# Editing a minibinder against PTS glucose transporter subunit IIA

The starting design is a 63-residue minibinder that lays two helices against subunit IIA of a PTS glucose transporter from Erysipelotrichales. The target sequence may cover just one domain. Every structure and outcome here reflects how a prediction model sees the interface, and none comes from a laboratory measurement.

Target sequence: MFKFLKNKSKKKILAPSEGYLMDLKSSKDELFSQKTLGDGFYIKMSDDKVYSPINGVVVSVFPTNHAFCIKGHNGEEIMVHIGVDTNLLNNGVIESKFKKGDEISEGDLLAEINLEEFKRLRIDAEVYVFILNNLEIDKDYRNDKSYVYDGDCILEMKE

Starting binder sequence: MSAEEYFLNVLRIELEYRRKKLREKLEAGVSPEEPKTKKFIEFLEVEGEFFEENVREYERKQQ

The binder's first helix crosses the target's strands and neighboring loops. Its Phe7 rests on target Ser60, Phe62 and Cys69, its Val10 on target Leu37, Met79 and Leu132, and its Arg18 forms a salt bridge with target Asp29. From the second helix, Phe43 meets target His66 and Asn87, Phe50 covers target Phe62 and Pro63, and Glu57 pairs with target Lys100.

All edits are to the binder. Each design is made from the best one so far, called the parent, and compared with it.

## F50I

What happens when F50I puts isoleucine in place of a phenylalanine on the second helix? The edit is predicted to weaken binding. Binder Phe50 lies against target Phe62 and Pro63, whereas the Ile50 design cannot be placed reliably on the target. A flat ring stacks well against both aromatics and proline, and a shorter, branched side chain probably covers them less well.

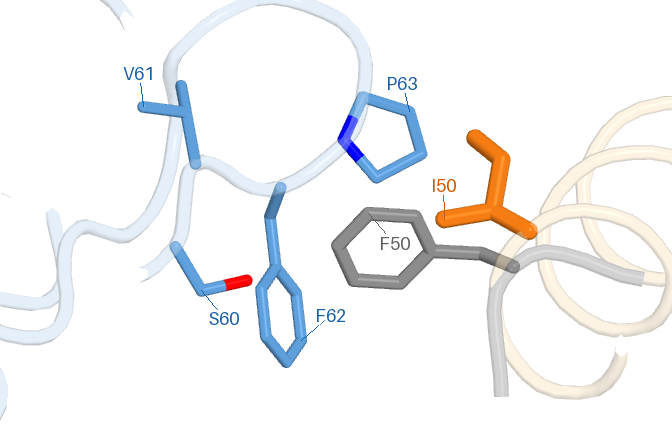
F50I near target Ser60, Val61, Phe62 and Pro63, with the old side chain in gray, the new one in orange and target residues in blue. Each close-up shows one of several predicted models, with close polar atoms joined by dashes; the text goes by what most predictions agree on, which may be fewer bonds.

## L11P

How does the first helix respond to L11P? Weaker binding is predicted. The parent's Leu11 touches target Phe62, but with proline no dependable arrangement emerges. Proline lacks the backbone NH that a helix uses for hydrogen bonding, so it may distort the helix as well as remove a hydrophobic contact.

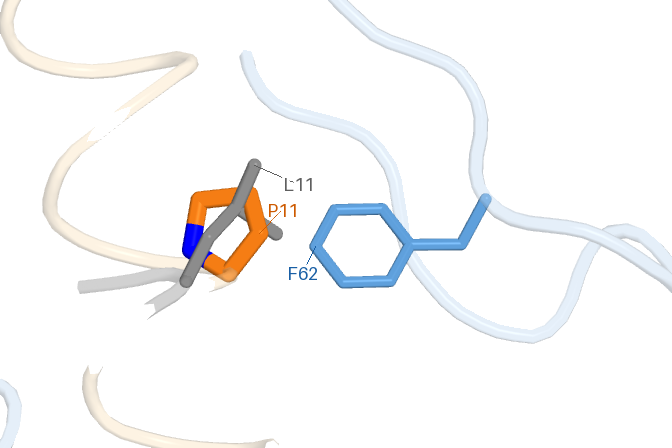
L11P beside target Phe62.

## Y6F, F7M and V46N

What do Y6F and F7M on the first helix do together with V46N on the second? Predicted binding stays about level, and the parent is kept. Without its hydroxyl, binder residue 6 still meets target Leu132 and Asn133. Met7 holds target Ser60 and Cys69 but lets go of Phe62, and Asn46 leaves target Pro63. Binder Val10 and Lys39 also lose touch with target Met79 and Leu88, respectively. These contacts appear dispensable in this combination.

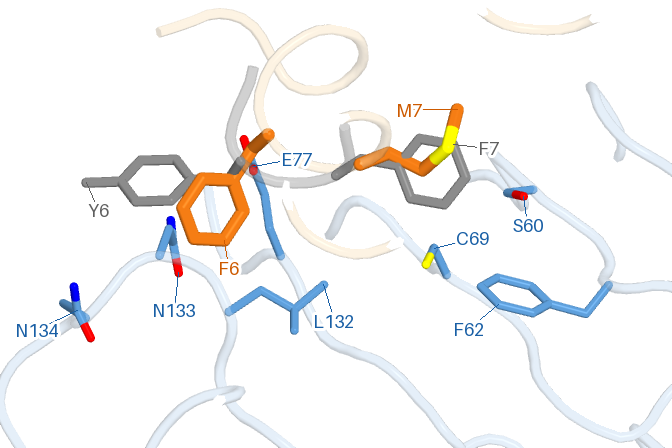
Y6F and F7M with target Ser60, Phe62, Cys69, Leu132 and Asn133.

## A3V, V46I and E47K

Does it matter if A3V and V46I each add bulk while E47K reverses a charge? The trio is predicted to leave binding much as it is, so the parent stands. Binder Val3 adds target Val59 to its neighbors Lys71 and Glu77, while Ile46 slips off target Pro63. Lys47 leans on target Phe62, which glutamate only grazed. Meanwhile, binder Phe7 and Leu11 lose Phe62, and Phe7 picks up target Met79. Gains and losses may simply cancel.

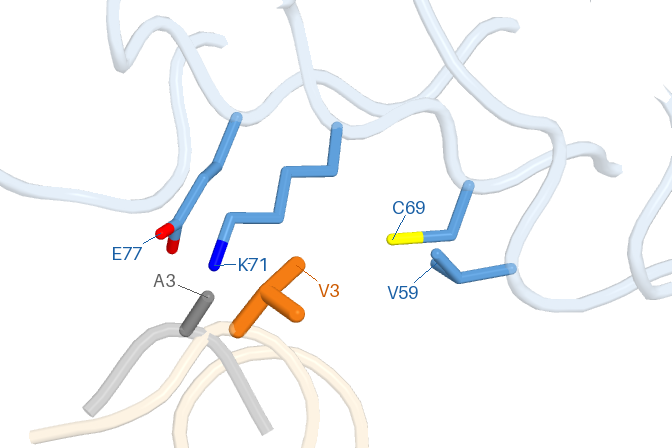
A3V among target Val59, Cys69, Lys71 and Glu77.

## L11M, Y17I and E47T

What follows from L11M and Y17I on the first helix, plus E47T on the second? This set is expected to weaken binding. In the parent, Leu11 meets target Phe62, Tyr17 meets target Leu31, and Glu47 just brushes Phe62. The edited binder has no well-defined position. Reshaping two hydrophobic contacts could be responsible, as could adding two beta-branched residues, which helices tend to disfavor. No single edit can be blamed.

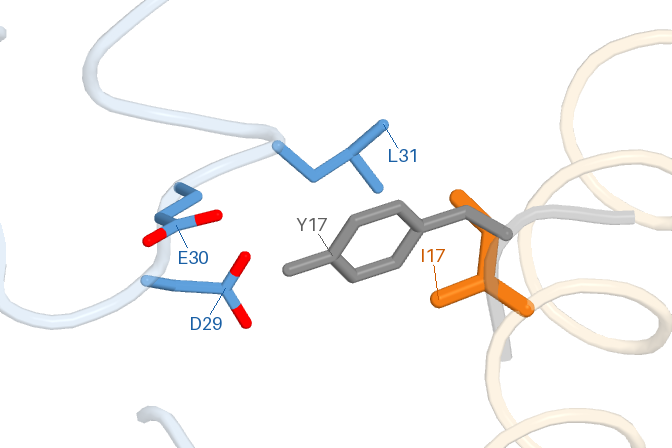
Y17I near target Asp29, Glu30 and Leu31.

## A3R, V46M and F50V

How does the binder fare with A3R near its N-terminus and V46M and F50V on the second helix? The prediction is for weaker binding, and the binder's placement becomes uncertain. Its Ala3 had sat against target Lys71 and Glu77, where a long, positive arginine could meet both attraction and repulsion. Its Val46 and Phe50 had shared target Pro63. Losing the ring at position 50 echoes F50I, although the other edits may contribute.

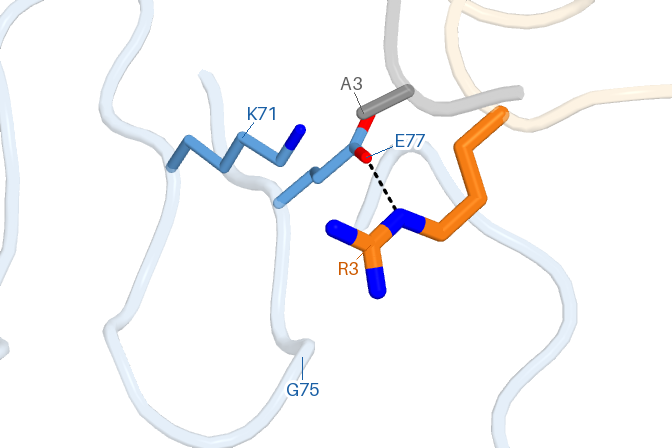
A3R near target Lys71, Gly75 and Glu77.

## E4R, K21I and V46T

What is the effect of combining E4R and K21I, toward opposite ends of the first helix, with V46T? Together they are predicted to weaken binding, and no trustworthy complex results. In the parent, Glu4 has no lasting target partner, Lys21 hardly reaches target Glu30, and Val46 touches target Pro63. Such modest contacts do not explain the outcome, though altered charge or helix stability might.

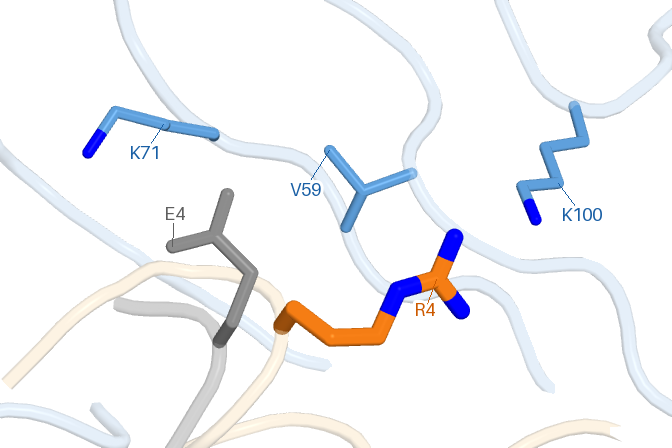
E4R with target Val59, Lys71 and Lys100.

## I13Q

What if I13Q alone makes a first-helix position polar? Modelled binding weakens. Binder Ile13 only skims target Leu31, Thr36 and Leu37, yet the Gln13 design finds no convincing seat. Isoleucine may help shield this largely hydrophobic patch from water, a role that light contact would understate.

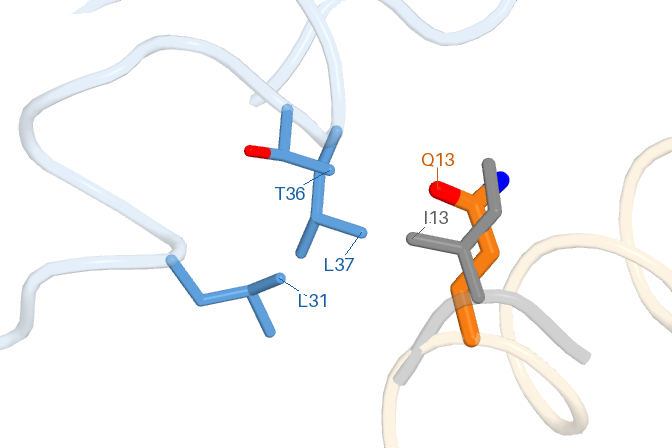
I13Q beside target Leu31, Thr36 and Leu37.

## E4D, E14A and F40H

Where do E4D and E14A on the first helix and F40H on the second lead? They are predicted to weaken binding, leaving the binder's position unresolved. The parent's Glu4 has no stable partner, but its Glu14 lies against target Leu31 and its Phe40 against target Asn87. Alanine offers less reach and histidine a more polar ring, and either could loosen the fit.

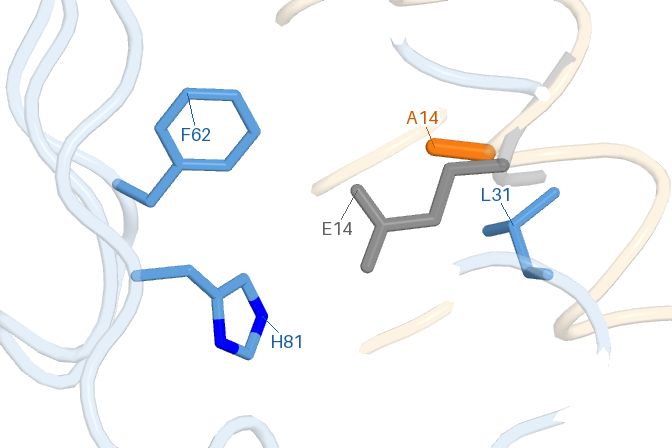
E14A near target Leu31, Phe62 and His81.

## E14Y

What does E14Y do by itself, trading an acid for an aromatic ring in the first helix? Little change in binding is predicted, and the edit is not carried forward. Where glutamate touched target Leu31, Tyr14 rests on target Phe62 and His81 and hydrogen bonds to His66 and His81.

Its neighbors shift too. Binder Arg18 trades its salt bridge with target Asp29 for a hydrogen bond to Thr86, and binder Tyr17 bonds to Asp29. Binder Phe7 and Val10 lose target Phe62 and Met79, respectively. The new interactions seem to replace old ones without a net benefit.

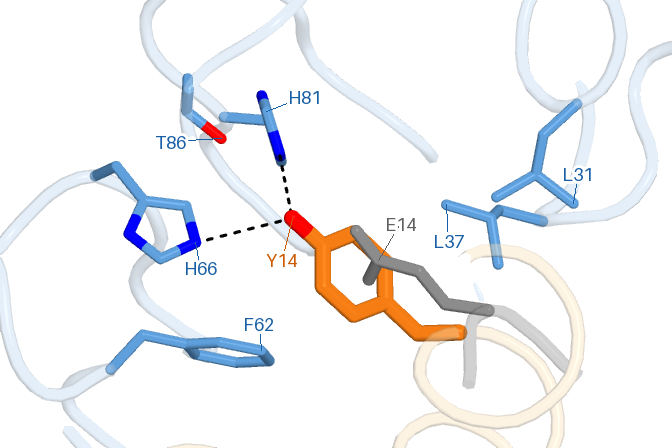
E14Y with target Leu31, Phe62, His66, His81 and Thr86.

## V10W

What comes of V10W, which swaps a small first-helix side chain for the largest one? It is predicted to strengthen binding greatly, and this design becomes the parent. Binder Val10 touched target Leu37, Met79 and Leu132. Trp10 keeps those partners, extends to target Phe62, His81 and Phe130, and hydrogen bonds to the backbone of Leu37.

The likely explanation is a mostly hydrophobic pocket that valine left underfilled. Tryptophan supplies a broad surface to fill it and a ring NH that can satisfy a backbone carbonyl.

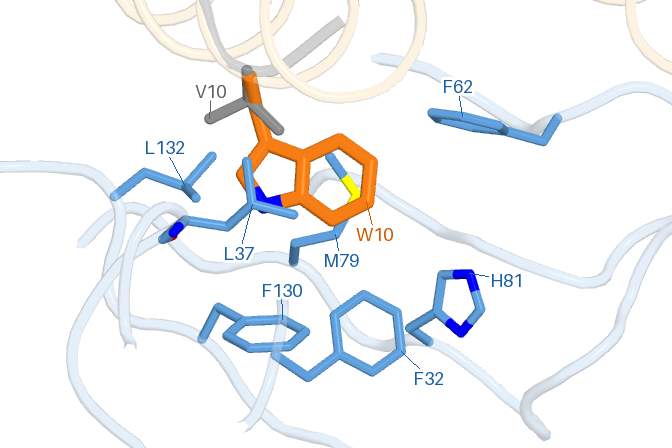
V10W among target Phe32, Leu37, Phe62, Met79, His81, Phe130 and Leu132.

## E14Y, F40L and E47Q

With Trp10 in place, how does E14Y perform alongside F40L and E47Q on the second helix? The combination is predicted to strengthen binding, and all three edits pass into the new parent. This time binder Tyr14 nestles against target Leu31, Phe32 and Leu37, where glutamate reached only Leu31. Leu40 maintains the contact with target Asn87, and Gln47 remains at the fringe of target Phe62, Pro63 and His66.

Trp10 now occupies space by target Phe62 and His81, which may steer tyrosine toward a different patch than before. That is an attractive explanation, but the gain belongs to the three edits together.

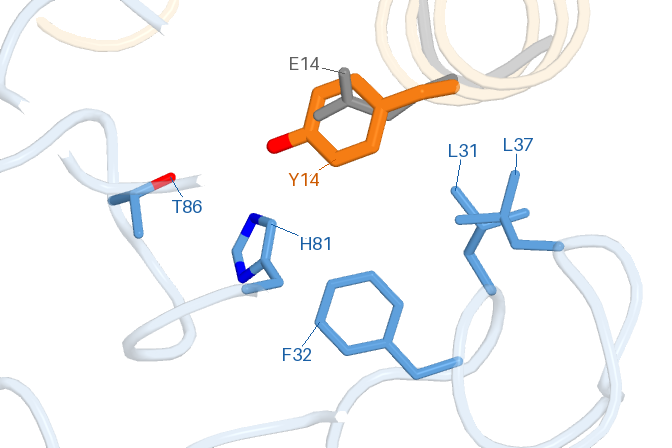
E14Y near target Leu31, Phe32, Leu37, His81 and Thr86.

## R18H, Q47F and E57F

What happens when R18H, Q47F and E57F put rings at three polar positions across both helices? Predicted binding weakens sharply. Binder Arg18 had paired with target Asp29 and touched Leu31, while His18 merely grazes target Asn87. Phe57 gives up glutamate's salt bridge to target Lys100 and finds no steady replacement. Phe47 does settle on target Phe62, but binder Phe7 loses that residue and Tyr14 loses target Leu31. Removing both salt bridges plausibly costs more than the new packing returns.

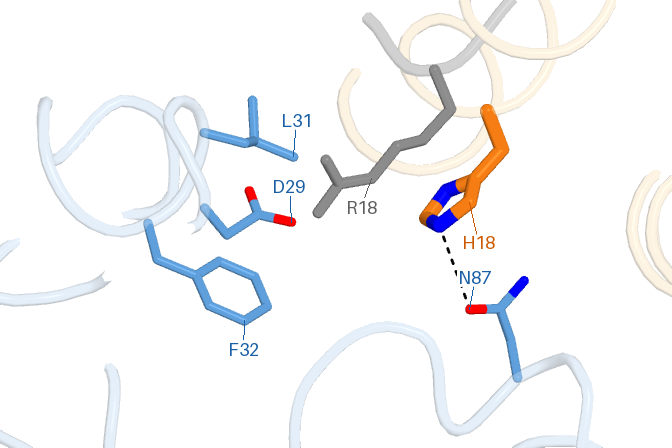
R18H with target Asp29, Leu31, Phe32 and Asn87.

## Y14D, Y17R and L40I

How does the interface take two charges on the first helix, Y14D and Y17R, along with L40I? A large loss of binding strength is predicted. Binder Asp14 abandons the patch formed by target Leu31, Phe32 and Leu37. Arg17 stays on Leu31 and exchanges tyrosine's hydrogen bond to target Glu30 for a salt bridge with Asp29. Ile40 moves from target Asn87 to Leu88.

Although unedited, binder Trp10 loses its bond to the target Leu37 backbone and its contacts with Phe130 and Leu132. This suggests that the tryptophan's fit depends on the residues around it.

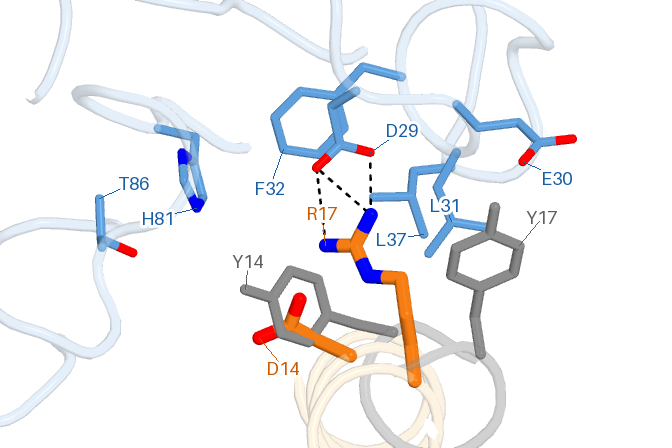
Y14D and Y17R near target Asp29, Glu30, Leu31, Phe32 and Leu37.

## K61E

What does reversing a charge near the C-terminus with K61E do? Binding is predicted to be essentially unchanged, so the parent remains. Binder Lys61 sits close to the similarly charged target Lys100. Glutamate removes that pairing but forms no lasting contact. Water probably screens the charges at this edge of the interface.

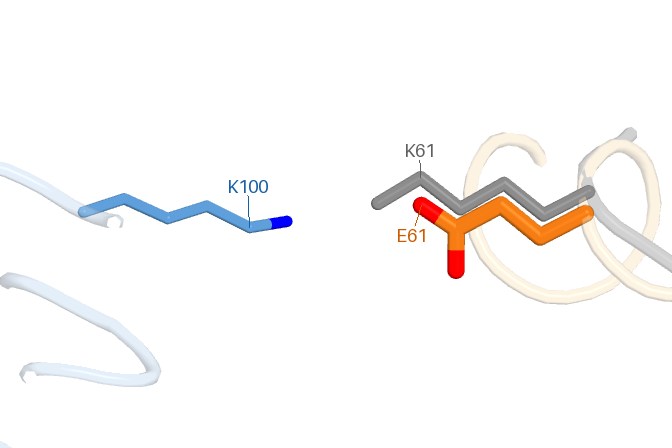
K61E near target Lys100.

## F43Y, V46E and R56E

What results from F43Y, V46E and R56E, all on the second helix? Computed binding holds roughly steady, and the edits are not kept. Binder Tyr43 preserves the packing against target His66, Thr86 and Asn87 and adds hydrogen bonds to His66 and Thr86. Glu46 still touches target Pro63, and residue 56 stays unengaged. The new bonds may only repay the cost of separating polar groups from water.

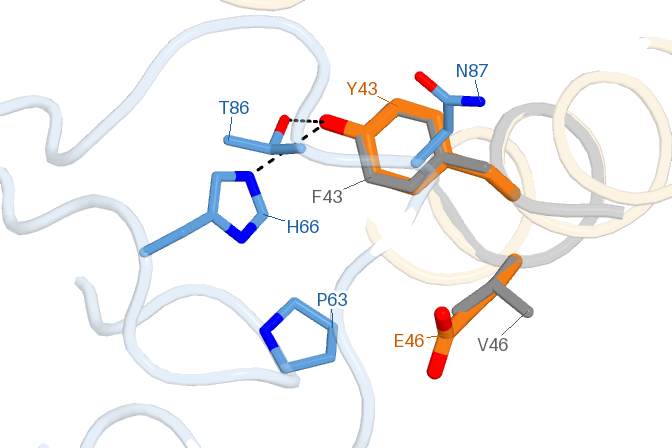
F43Y and V46E with target Pro63, His66, Thr86 and Asn87.

## The resulting design

The best design overall carries V10W, E14Y, F40L and E47Q. It is predicted to bind far more strongly than the starting design, and its interface is modelled with confidence.

Final binder sequence: MSAEEYFLNWLRIYLEYRRKKLREKLEAGVSPEEPKTKKLIEFLEVQGEFFEENVREYERKQQ

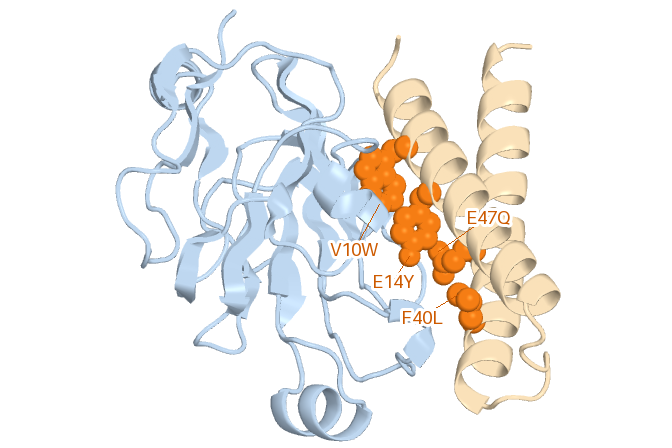
The final complex, with the target in pale blue, the binder in pale orange and side chains that differ from the start as orange spheres.

## What this target wants from a binder

Above all, the predictions favor tryptophan at binder position 10, filling the pocket lined by target Leu37, Phe62, Met79, His81, Phe130 and Leu132 and bonding to the Leu37 backbone. They also favor hydrophobic cover nearby: Ile13 by target Leu37, Leu11 on target Phe62, and the Phe50 ring across target Phe62 and Pro63. Tyr14 on target Leu31, Phe32 and Leu37 belongs to a predicted gain only in company with Trp10, Leu40 and Gln47.

Around this core, the favored design keeps Tyr17 against target Glu30 and Leu31, and opposite charges facing target Asp29 and Lys100 through Arg18 and Glu57. The evidence for these three comes from combined edits. Position 43 accepts either phenylalanine or tyrosine, and position 61 either charge.

The predictions argue against proline at position 11, glutamine at 13 and smaller branched residues at 50. They also disfavor the combinations that shorten residue 14 or remove both the Arg18 and Glu57 salt bridges. Extra hydrogen bonds alone do not assure stronger predicted binding, and the clearest gain comes from filling the hydrophobic pocket.